# Nanobody mutations against a HIT domain protein

A loop glutamate is the most distinctive residue of this site on a HIT domain-containing protein from Bacteria candidate phyla. The starting nanobody surrounds it with framework and CDR2 residues, both hydrogen-bonding to it and packing against it. Everything said here about structures and binding outcomes comes from computational prediction, not measurement.

Target sequence: MTKNDCLFCKIINNEIPNYRVYEDEEFIAFLDAFPAVEGYTLVVPKKHYRWVWDVENIGRYFEVCQKIAKHYQKVTGDDRVYSMIIGEEVPHAHIRIIPGNDESFNEKFYKFLEATQTKDMLAEDKAKEMLKKFKL

Starting nanobody: QVKLQESGGGLVQPGESLTLSCAVSVRIFSKYYLGWYRQAPGKQREMVASIAGGTGKLYLDSVKGRFTVSRDNTKNTVKLQMNSLKPEDTAIYYCNAAYIGLGEGGDYWGQGTQVTVSS

Predicted complex (target, then binder):
């Protein structure tokens, strides 16, 4: 078994320069190498899971994220802290914690979200069809 | 799509120097962490040196002060200057390129270049 096949496993093992803001027995958080905003942070499990949704102790994972987010509210003096879970590029579960006090980033991000929306509100007949497929 | 090609290995005497070079064929080279790993017969592959975008470098303890990693973002190359070589440095040396961010990414390895320091 080689530890060298995953970028985040290499960071966890301190094989790649990294800047840790939090660490416990199960999780580590480190600064993004190309931060879109000051304090842009990745929170990852030390055990290799492919997706956030595969993490066995997922409740603790989100509690760690909450701790970091609340700390960042104090650091920035801004209540806004955003998060994204995508995970396409690095096949190791990670959650992004993003201080929301950078208006340049916020404007670009909101324009992206707006561009992905439909123009009209979801129609009732389409909503009913979606519910047949997606309702738990 | 991503190709890494090492060069500069060879047979040397103890105390001599070698420079390894790795050409990295990627779209946006400056976004990659680069590193050198080595594997001696019967041993696990170990990190020797790694370099982030410009300033962050890490080294295996046994090579600190003797080896220097550098990158040239103009030529898309990463180099390992190996000075004061010892028989214990004998191994196949691998180039590694790793990326974190949106877009093209992954963890890529070269085929390796042999470094042999005679005892």
């Amino acid at each position: 078994m080689t530890k060298n096949d995953c970028l985040f496993c290499k960071i966890i093992n301190n094989e790649i320069p990294n800047y840790r803001v939090y660490e416990d027995e199960e999780f580590i958080a480190f600064l993004d190498a190309f931060p879109a905003v000051e304090g842009y942070t990745l929170v990852v499990p030390k055990k290799h899971y492919r997706w956030v949704w595969d993490v066995e102790n997922i409740g603790r994972y989100f509690e760690v994220c909450q701790k970091i987010a609340k700390h960042y509210q104090k650091v920035t003096g801004d209540d806004r802290v955003y998060s994204m879970i995508i995970g396409e590029e690095v096949p190791h579960a990670h959650i992004r914690i993003i201080p929301g006090n950078d208006e340049s980033f916020n404007e670009k991000f909101y324009k992206f979200l707006e561009a992905t929306q439909t123009k009209d509100m979801l129609a009732e007949d389409k909503a009913k069809e979606m519910l047949k497929k997606f309702k738990l | 799509q991503v190709k890494l090609q090492e060069s500069g290995g060879g047979l040397v005497q103890p105390g001599e120097s070698l420079t390894l070079s790795c050409a990295v064929s990627v779209r946006i080279f400056s976004k990659y962490y680069l590193g050198w790993y080595r594997q001696a017969p019967g041993k696990q592959r170990e990190m020797v040196a790694s370099i982030a975008g410009g300033t962050g470098k890490l080294y295996l303890d046994s090579v600190k002060g003797r080896f220097t990693v550098s990158r040239d973002n103009t030529k898309n190359t990463v180099k390992l200057q190996m000075n004061s070589l010892k028989p214990e440095d004998t191994a196949i040396y691998y180039c590694n390129a790793a990326y974190i961010g949106l877009g093209e990414g992954g963890d890529y390895w070269g085929q390796g270049t042999q470094v042999t320091v005679s005892s």

Numbering is sequential along each chain and follows no antibody scheme. The glutamate is target E15, met by binder Y37 and M47 from the framework and S50 and L58 from CDR2. The binder's CDR1 lies against target L7, I16 and F34, while CDR3 reaches from the helix bearing target L7, F8 and K10 to the loop at E89 and V90.

All mutations are in the binder. Each mutant is made from the reference, the best design so far, and compared with it. Mutations carry forward only when a mutant becomes the reference.

Mutant 1. D107R reverses the charge of a CDR3 aspartate that forms a salt bridge with target K10 and rests against D5. The mutant is inferior to the starting design by the score. No reliable binding pose is predicted, plausibly because arginine replaces the attraction to the lysine with repulsion.

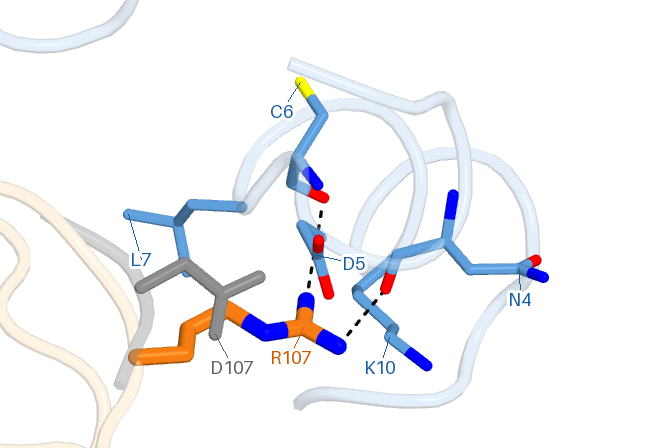
D107R near target D5, L7 and K10, with the old side chain gray, the new one orange and target residues blue. Throughout, dashed lines are the polar contacts of just the one model drawn; the text follows the consensus of the predictions, so the two can differ.

Mutant 2. S50F puts an aromatic ring in place of the CDR2 serine that hydrogen-bonds to the backbone of target E15. By the score, the result is inferior. The nanobody cannot be placed with confidence. Phenylalanine has no hydroxyl for that bond and is probably too large to sit so near the target backbone.

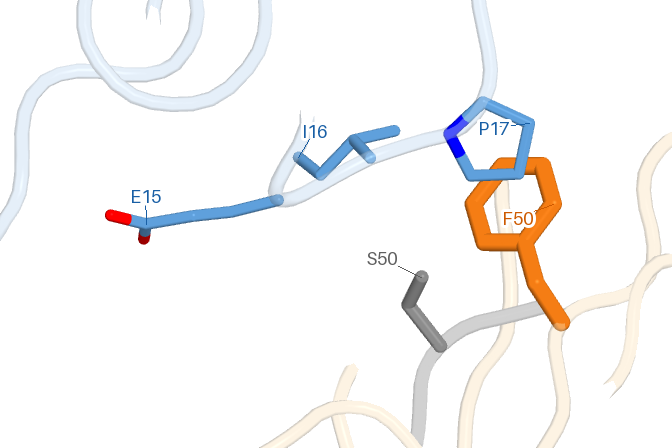
S50F beside target E15, I16 and P17.

Mutant 3. G103R adds a long cationic side chain to a CDR3 glycine whose backbone hydrogen-bonds to target E89. This mutant is superior by the score and becomes the reference. The arginine makes no lasting contact with the target, so the contacts do not explain the gain.

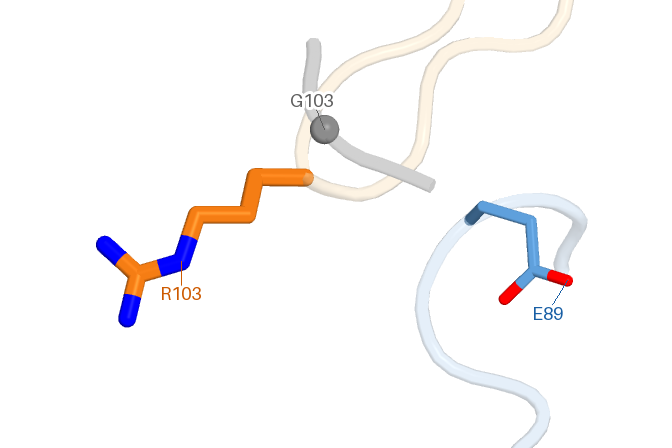
G103R with target E89.

Mutant 4. Y33W enlarges a CDR1 aromatic residue lying against target L7 and I16. The score is essentially unchanged, and the reference keeps tyrosine. Tryptophan contacts target I16 and A33, while binder D107 picks up target L7, which suggests an even exchange of packing.

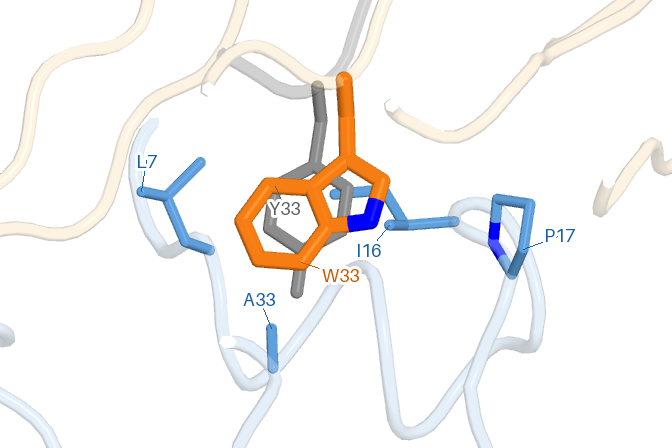
Y33W among target L7, I16, P17 and A33.

Mutant 5. S50M and L58Q alter CDR2, where the serine bonds to the target E15 backbone and the leucine lies along target N14 through P17. The pair is inferior by the score. No dependable pose emerges. Losing the hydroxyl could be responsible, as could making a hydrophobic contact polar.

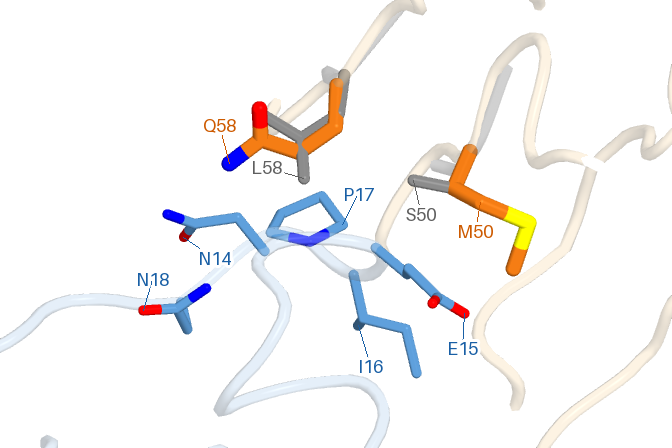
S50M and L58Q along target N14 through N18.

Mutant 6. K31R changes a CDR1 lysine resting on target F34, and G105A adds a methyl group to a CDR3 glycine that grazes target E89. The mutant is far superior by the score, and both mutations enter the reference. Arginine stays on F34, and alanine lightly brushes target L7, E89 and V90. Target L7 now meets binder D107 instead of Y33, and binder N96 loses its hydrogen bond to target K10. Alanine may steady CDR3, but neither mutation is tested alone.

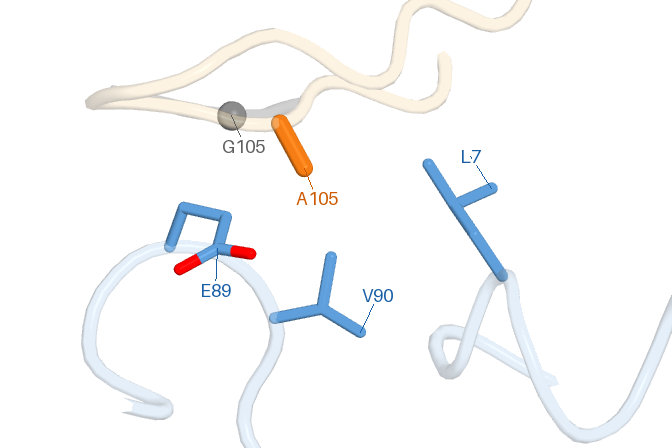
G105A with target L7, E89 and V90.

Mutant 7. R31Y offers target F34 an aromatic partner in place of arginine. The score puts it about level with the reference, so arginine stays. Tyrosine keeps the F34 contact, and binder Y99 joins it there. A positive charge therefore seems unnecessary at position 31.

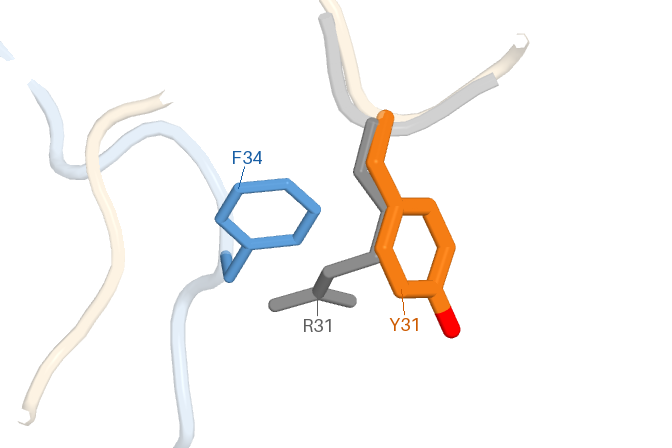
R31Y next to target F34.

Mutant 8. I51L changes a CDR2 residue at the fringe of target P17, and I100V shortens a CDR3 residue seated on target L7 and F8. Together they are inferior by the score. The leucine remains peripheral, while valine contacts target L7 and V90 but no longer F8. Binder Y33 also replaces D107 against target L7. Lost packing on F8 is a plausible cause, although I51L may contribute.

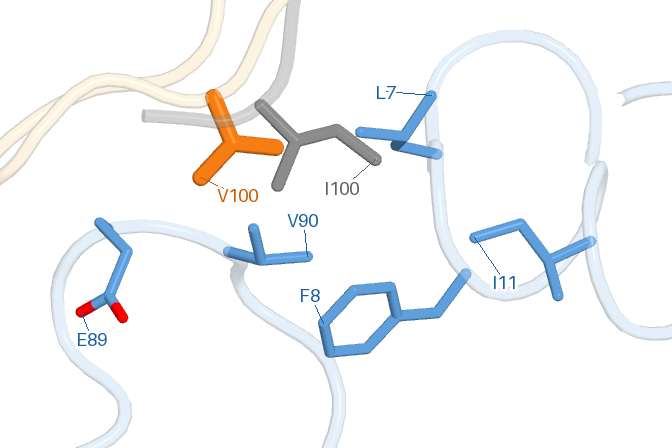
I100V among target L7, F8, I11, E89 and V90.

Mutant 9. S50Q replaces the serine bonded to the target E15 backbone with a longer polar residue. The mutant is far inferior by the score. Glutamine lies against target P17, and the hydrogen bond is gone. Polarity alone appears insufficient, and the donor probably has to sit on a short side chain.

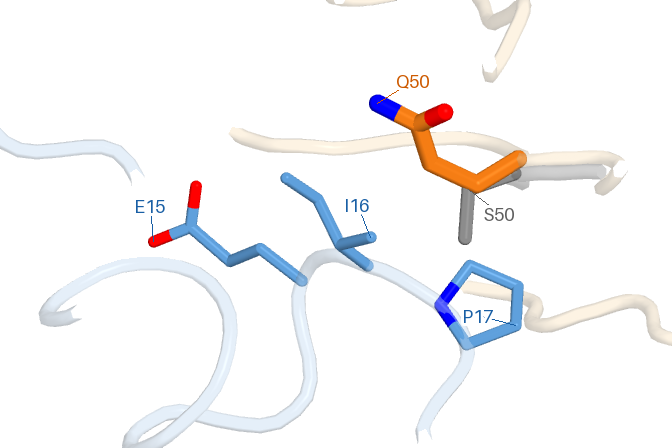
S50Q with target E15, I16 and P17.

Mutant 10. R31L puts leucine where arginine meets target F34, and S50G removes the side chain that bonds to target E15. By the score, this combination is far inferior. Its pose is uncertain. Glycine cannot crowd the target, so the missing hydroxyl is a likelier problem at position 50, though the leucine may share the blame.

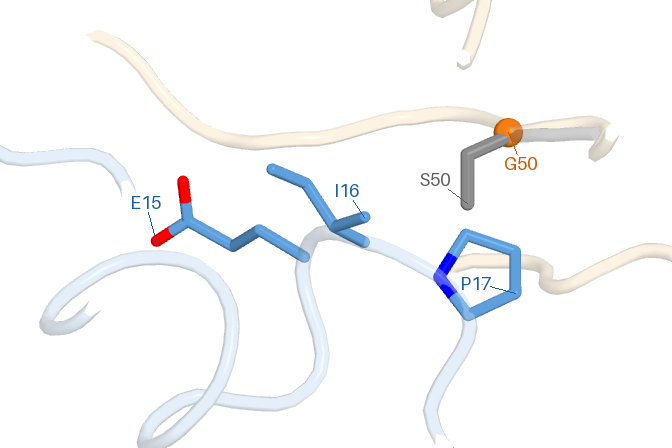
S50G near target E15, I16 and P17.

Mutant 11. R31M changes the partner of target F34, while A52G removes a CDR2 methyl group that sits on target P17. The result is inferior by the score. Methionine maintains the F34 contact, but glycine hardly reaches P17. Losing that small hydrophobic contact may account for the decline, although the two effects are not separated.

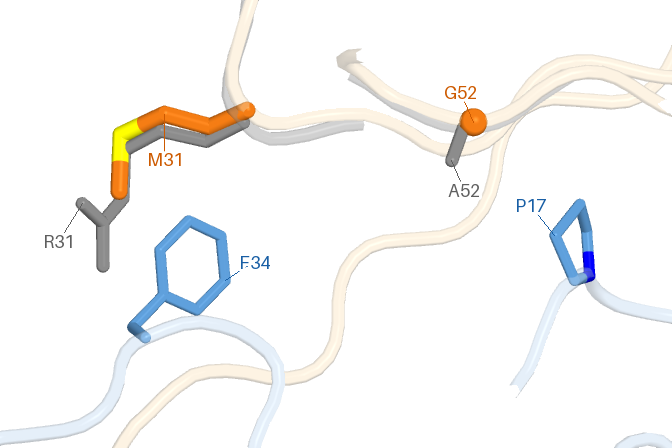
R31M and A52G with target P17 and F34.

Mutant 12. S50E puts an acid in place of the serine bonded to target E15, and A105F enlarges the alanine that skims target L7, E89 and V90. The score marks the mutant as far inferior. The prediction settles on no trustworthy pose. A charged glutamate cannot donate serine's hydrogen bond and may repel E15, while the ring may crowd CDR3.

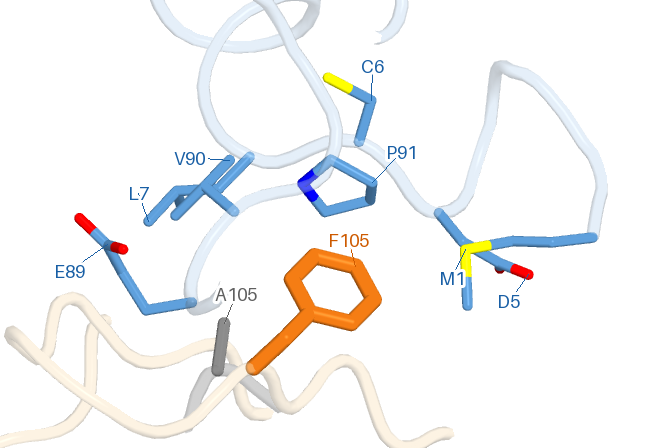
A105F amid target residues including D5, L7, E89 and V90.

Mutant 13. R31K restores lysine against target F34, and D107E lengthens the acid that contacts target L7 and pairs with K10. There is little difference by the score, and the reference stands. Those contacts all persist. Glutamate adds packing against K10 but also approaches the like charge of target D5, so the effects may cancel.

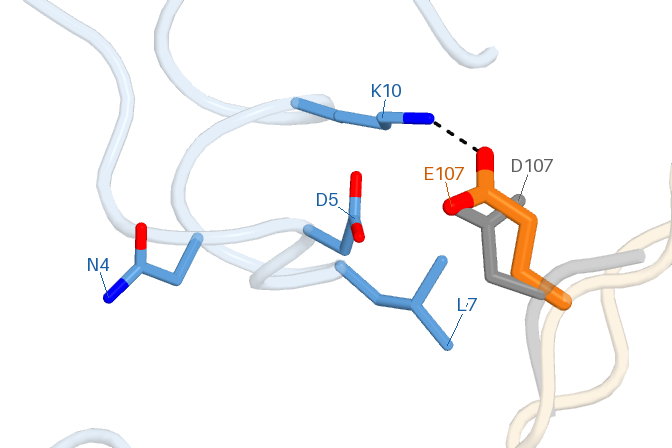
D107E with target N4, D5, L7 and K10.

Mutant 14. R31L and Y33M put aliphatic side chains at the CDR1 positions touching target F34 and I16, respectively. This mutant proves far inferior by the score. Both contacts survive, and binder Y99 also reaches F34, so the contacts offer no clear explanation. Either mutation could be responsible.

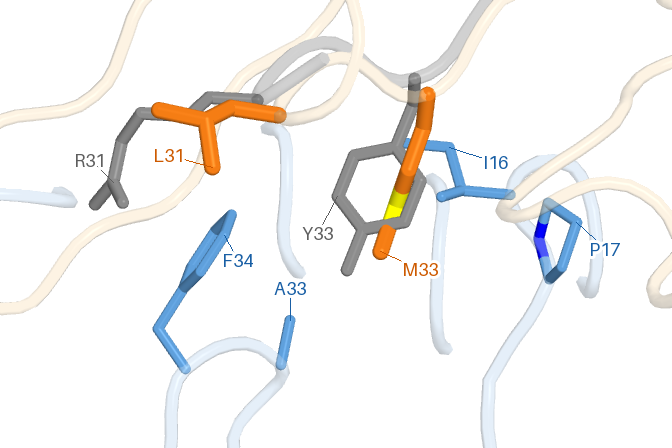
R31L and Y33M near target I16, P17, A33 and F34.

Mutant 15. A52L enlarges the alanine resting on target P17. By the score, it is far inferior. Leucine reaches target Y19 as well as P17, and binder S50 now also presses against P17. Despite the added contacts, the bulk probably disturbs the close fit of CDR2 to this loop.

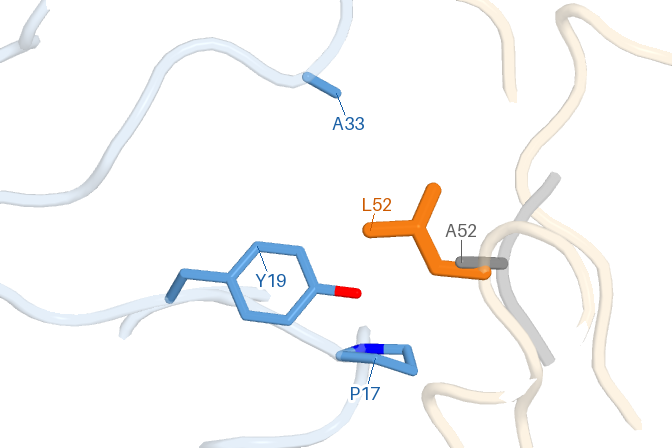
A52L beside target P17, Y19 and A33.

Mutant 16. Y33M removes the ring that meets target I16, and A52Y places a ring where alanine meets target P17. The pair is far inferior by the score. Methionine stays on I16, while tyrosine spreads over target P17, Y19 and A33. Crowding at position 52 would agree with A52L, although loss of the CDR1 ring may also matter.

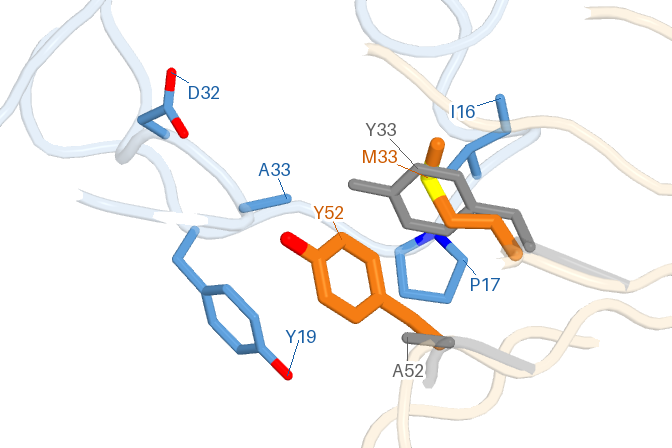
Y33M and A52Y with target I16, P17, Y19, D32 and A33.

Mutant 17. S50L swaps the serine bonded to the target E15 backbone for a branched hydrophobic residue. The outcome is far inferior by the score. No convincing pose is found. Like every other replacement tried here, leucine lacks the short hydroxyl-bearing side chain that this stretch of backbone seems to favor.

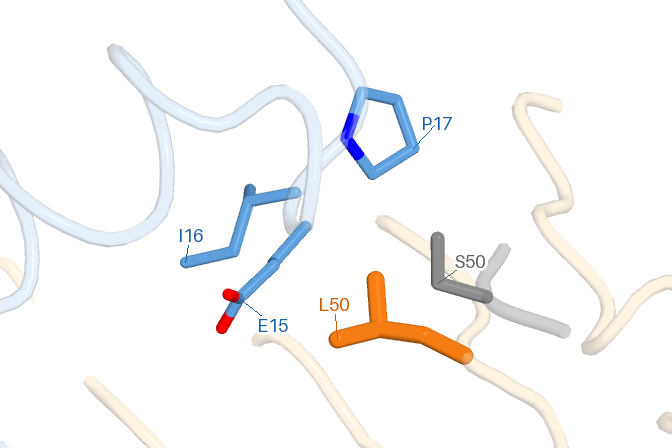
S50L alongside target E15, I16 and P17.

Mutant 18. L102F and G106Y add aromatic rings to CDR3, where the leucine only grazes target E89 and the glycine just reaches target L7. The mutant is superior by the score and becomes the reference. Phenylalanine packs against target M84, I86 and R96, the tyrosine remains marginal at L7, and binder Y99 gains contact with target F34. The newly covered patch is the likeliest source of the gain, though G106Y cannot be excluded.

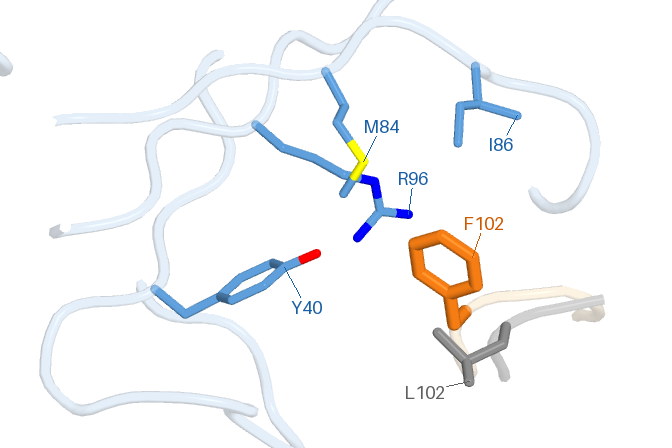
L102F among target Y40, M84, I86 and R96.

The best design overall is mutant 18, which carries K31R, L102F, G103R, G105A and G106Y. It is far superior to the start by the score, and its interface is predicted with confidence.

Final nanobody: QVKLQESGGGLVQPGESLTLSCAVSVRIFSRYYLGWYRQAPGKQREMVASIAGGTGKLYLDSVKGRFTVSRDNTKNTVKLQMNSLKPEDTAIYYCNAAYIGFREAYDYWGQGTQVTVSS

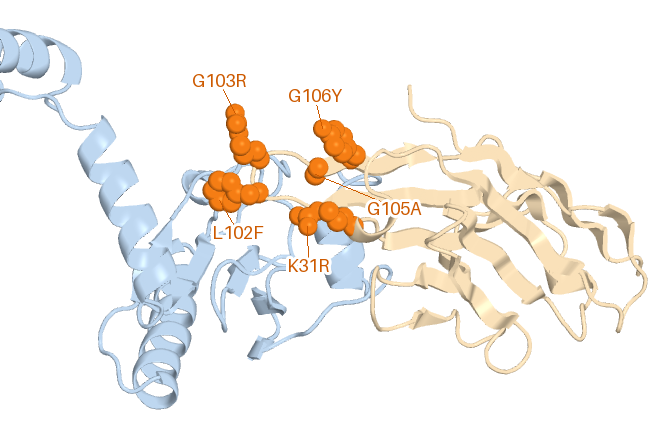
The final complex, with the target pale blue, the binder pale orange and side chains that differ from the start as orange spheres.

Against this target, the predictions favor a close fit to the loop from N14 to P17. Binder S50 gives the clearest case, since its hydroxyl bonds to the target E15 backbone and every mutant that replaces it is inferior. Binder Y37 and M47 also meet E15 but are untested. Alanine suits position 52 against target P17, with hydrophobic binder L58 along the loop and either tyrosine or tryptophan at position 33 against target I16.

At the target helix, the predictions favor an acid at binder position 107 opposite K10 and isoleucine at position 100 over L7 and F8. Target F34 appears to accept arginine, lysine or tyrosine at binder position 31. Every improvement includes a CDR3 mutation, and the favored loop has arginine at 103, alanine at 105 and a phenylalanine at 102 that reaches target M84, I86 and R96, although only the arginine is tested alone.

The changes to avoid, on these predictions, are replacing binder S50, adding bulk at position 52 and putting a positive charge at 107. Leucine or methionine in place of the CDR1 contact residues is also suspect, though that evidence comes only from paired mutations.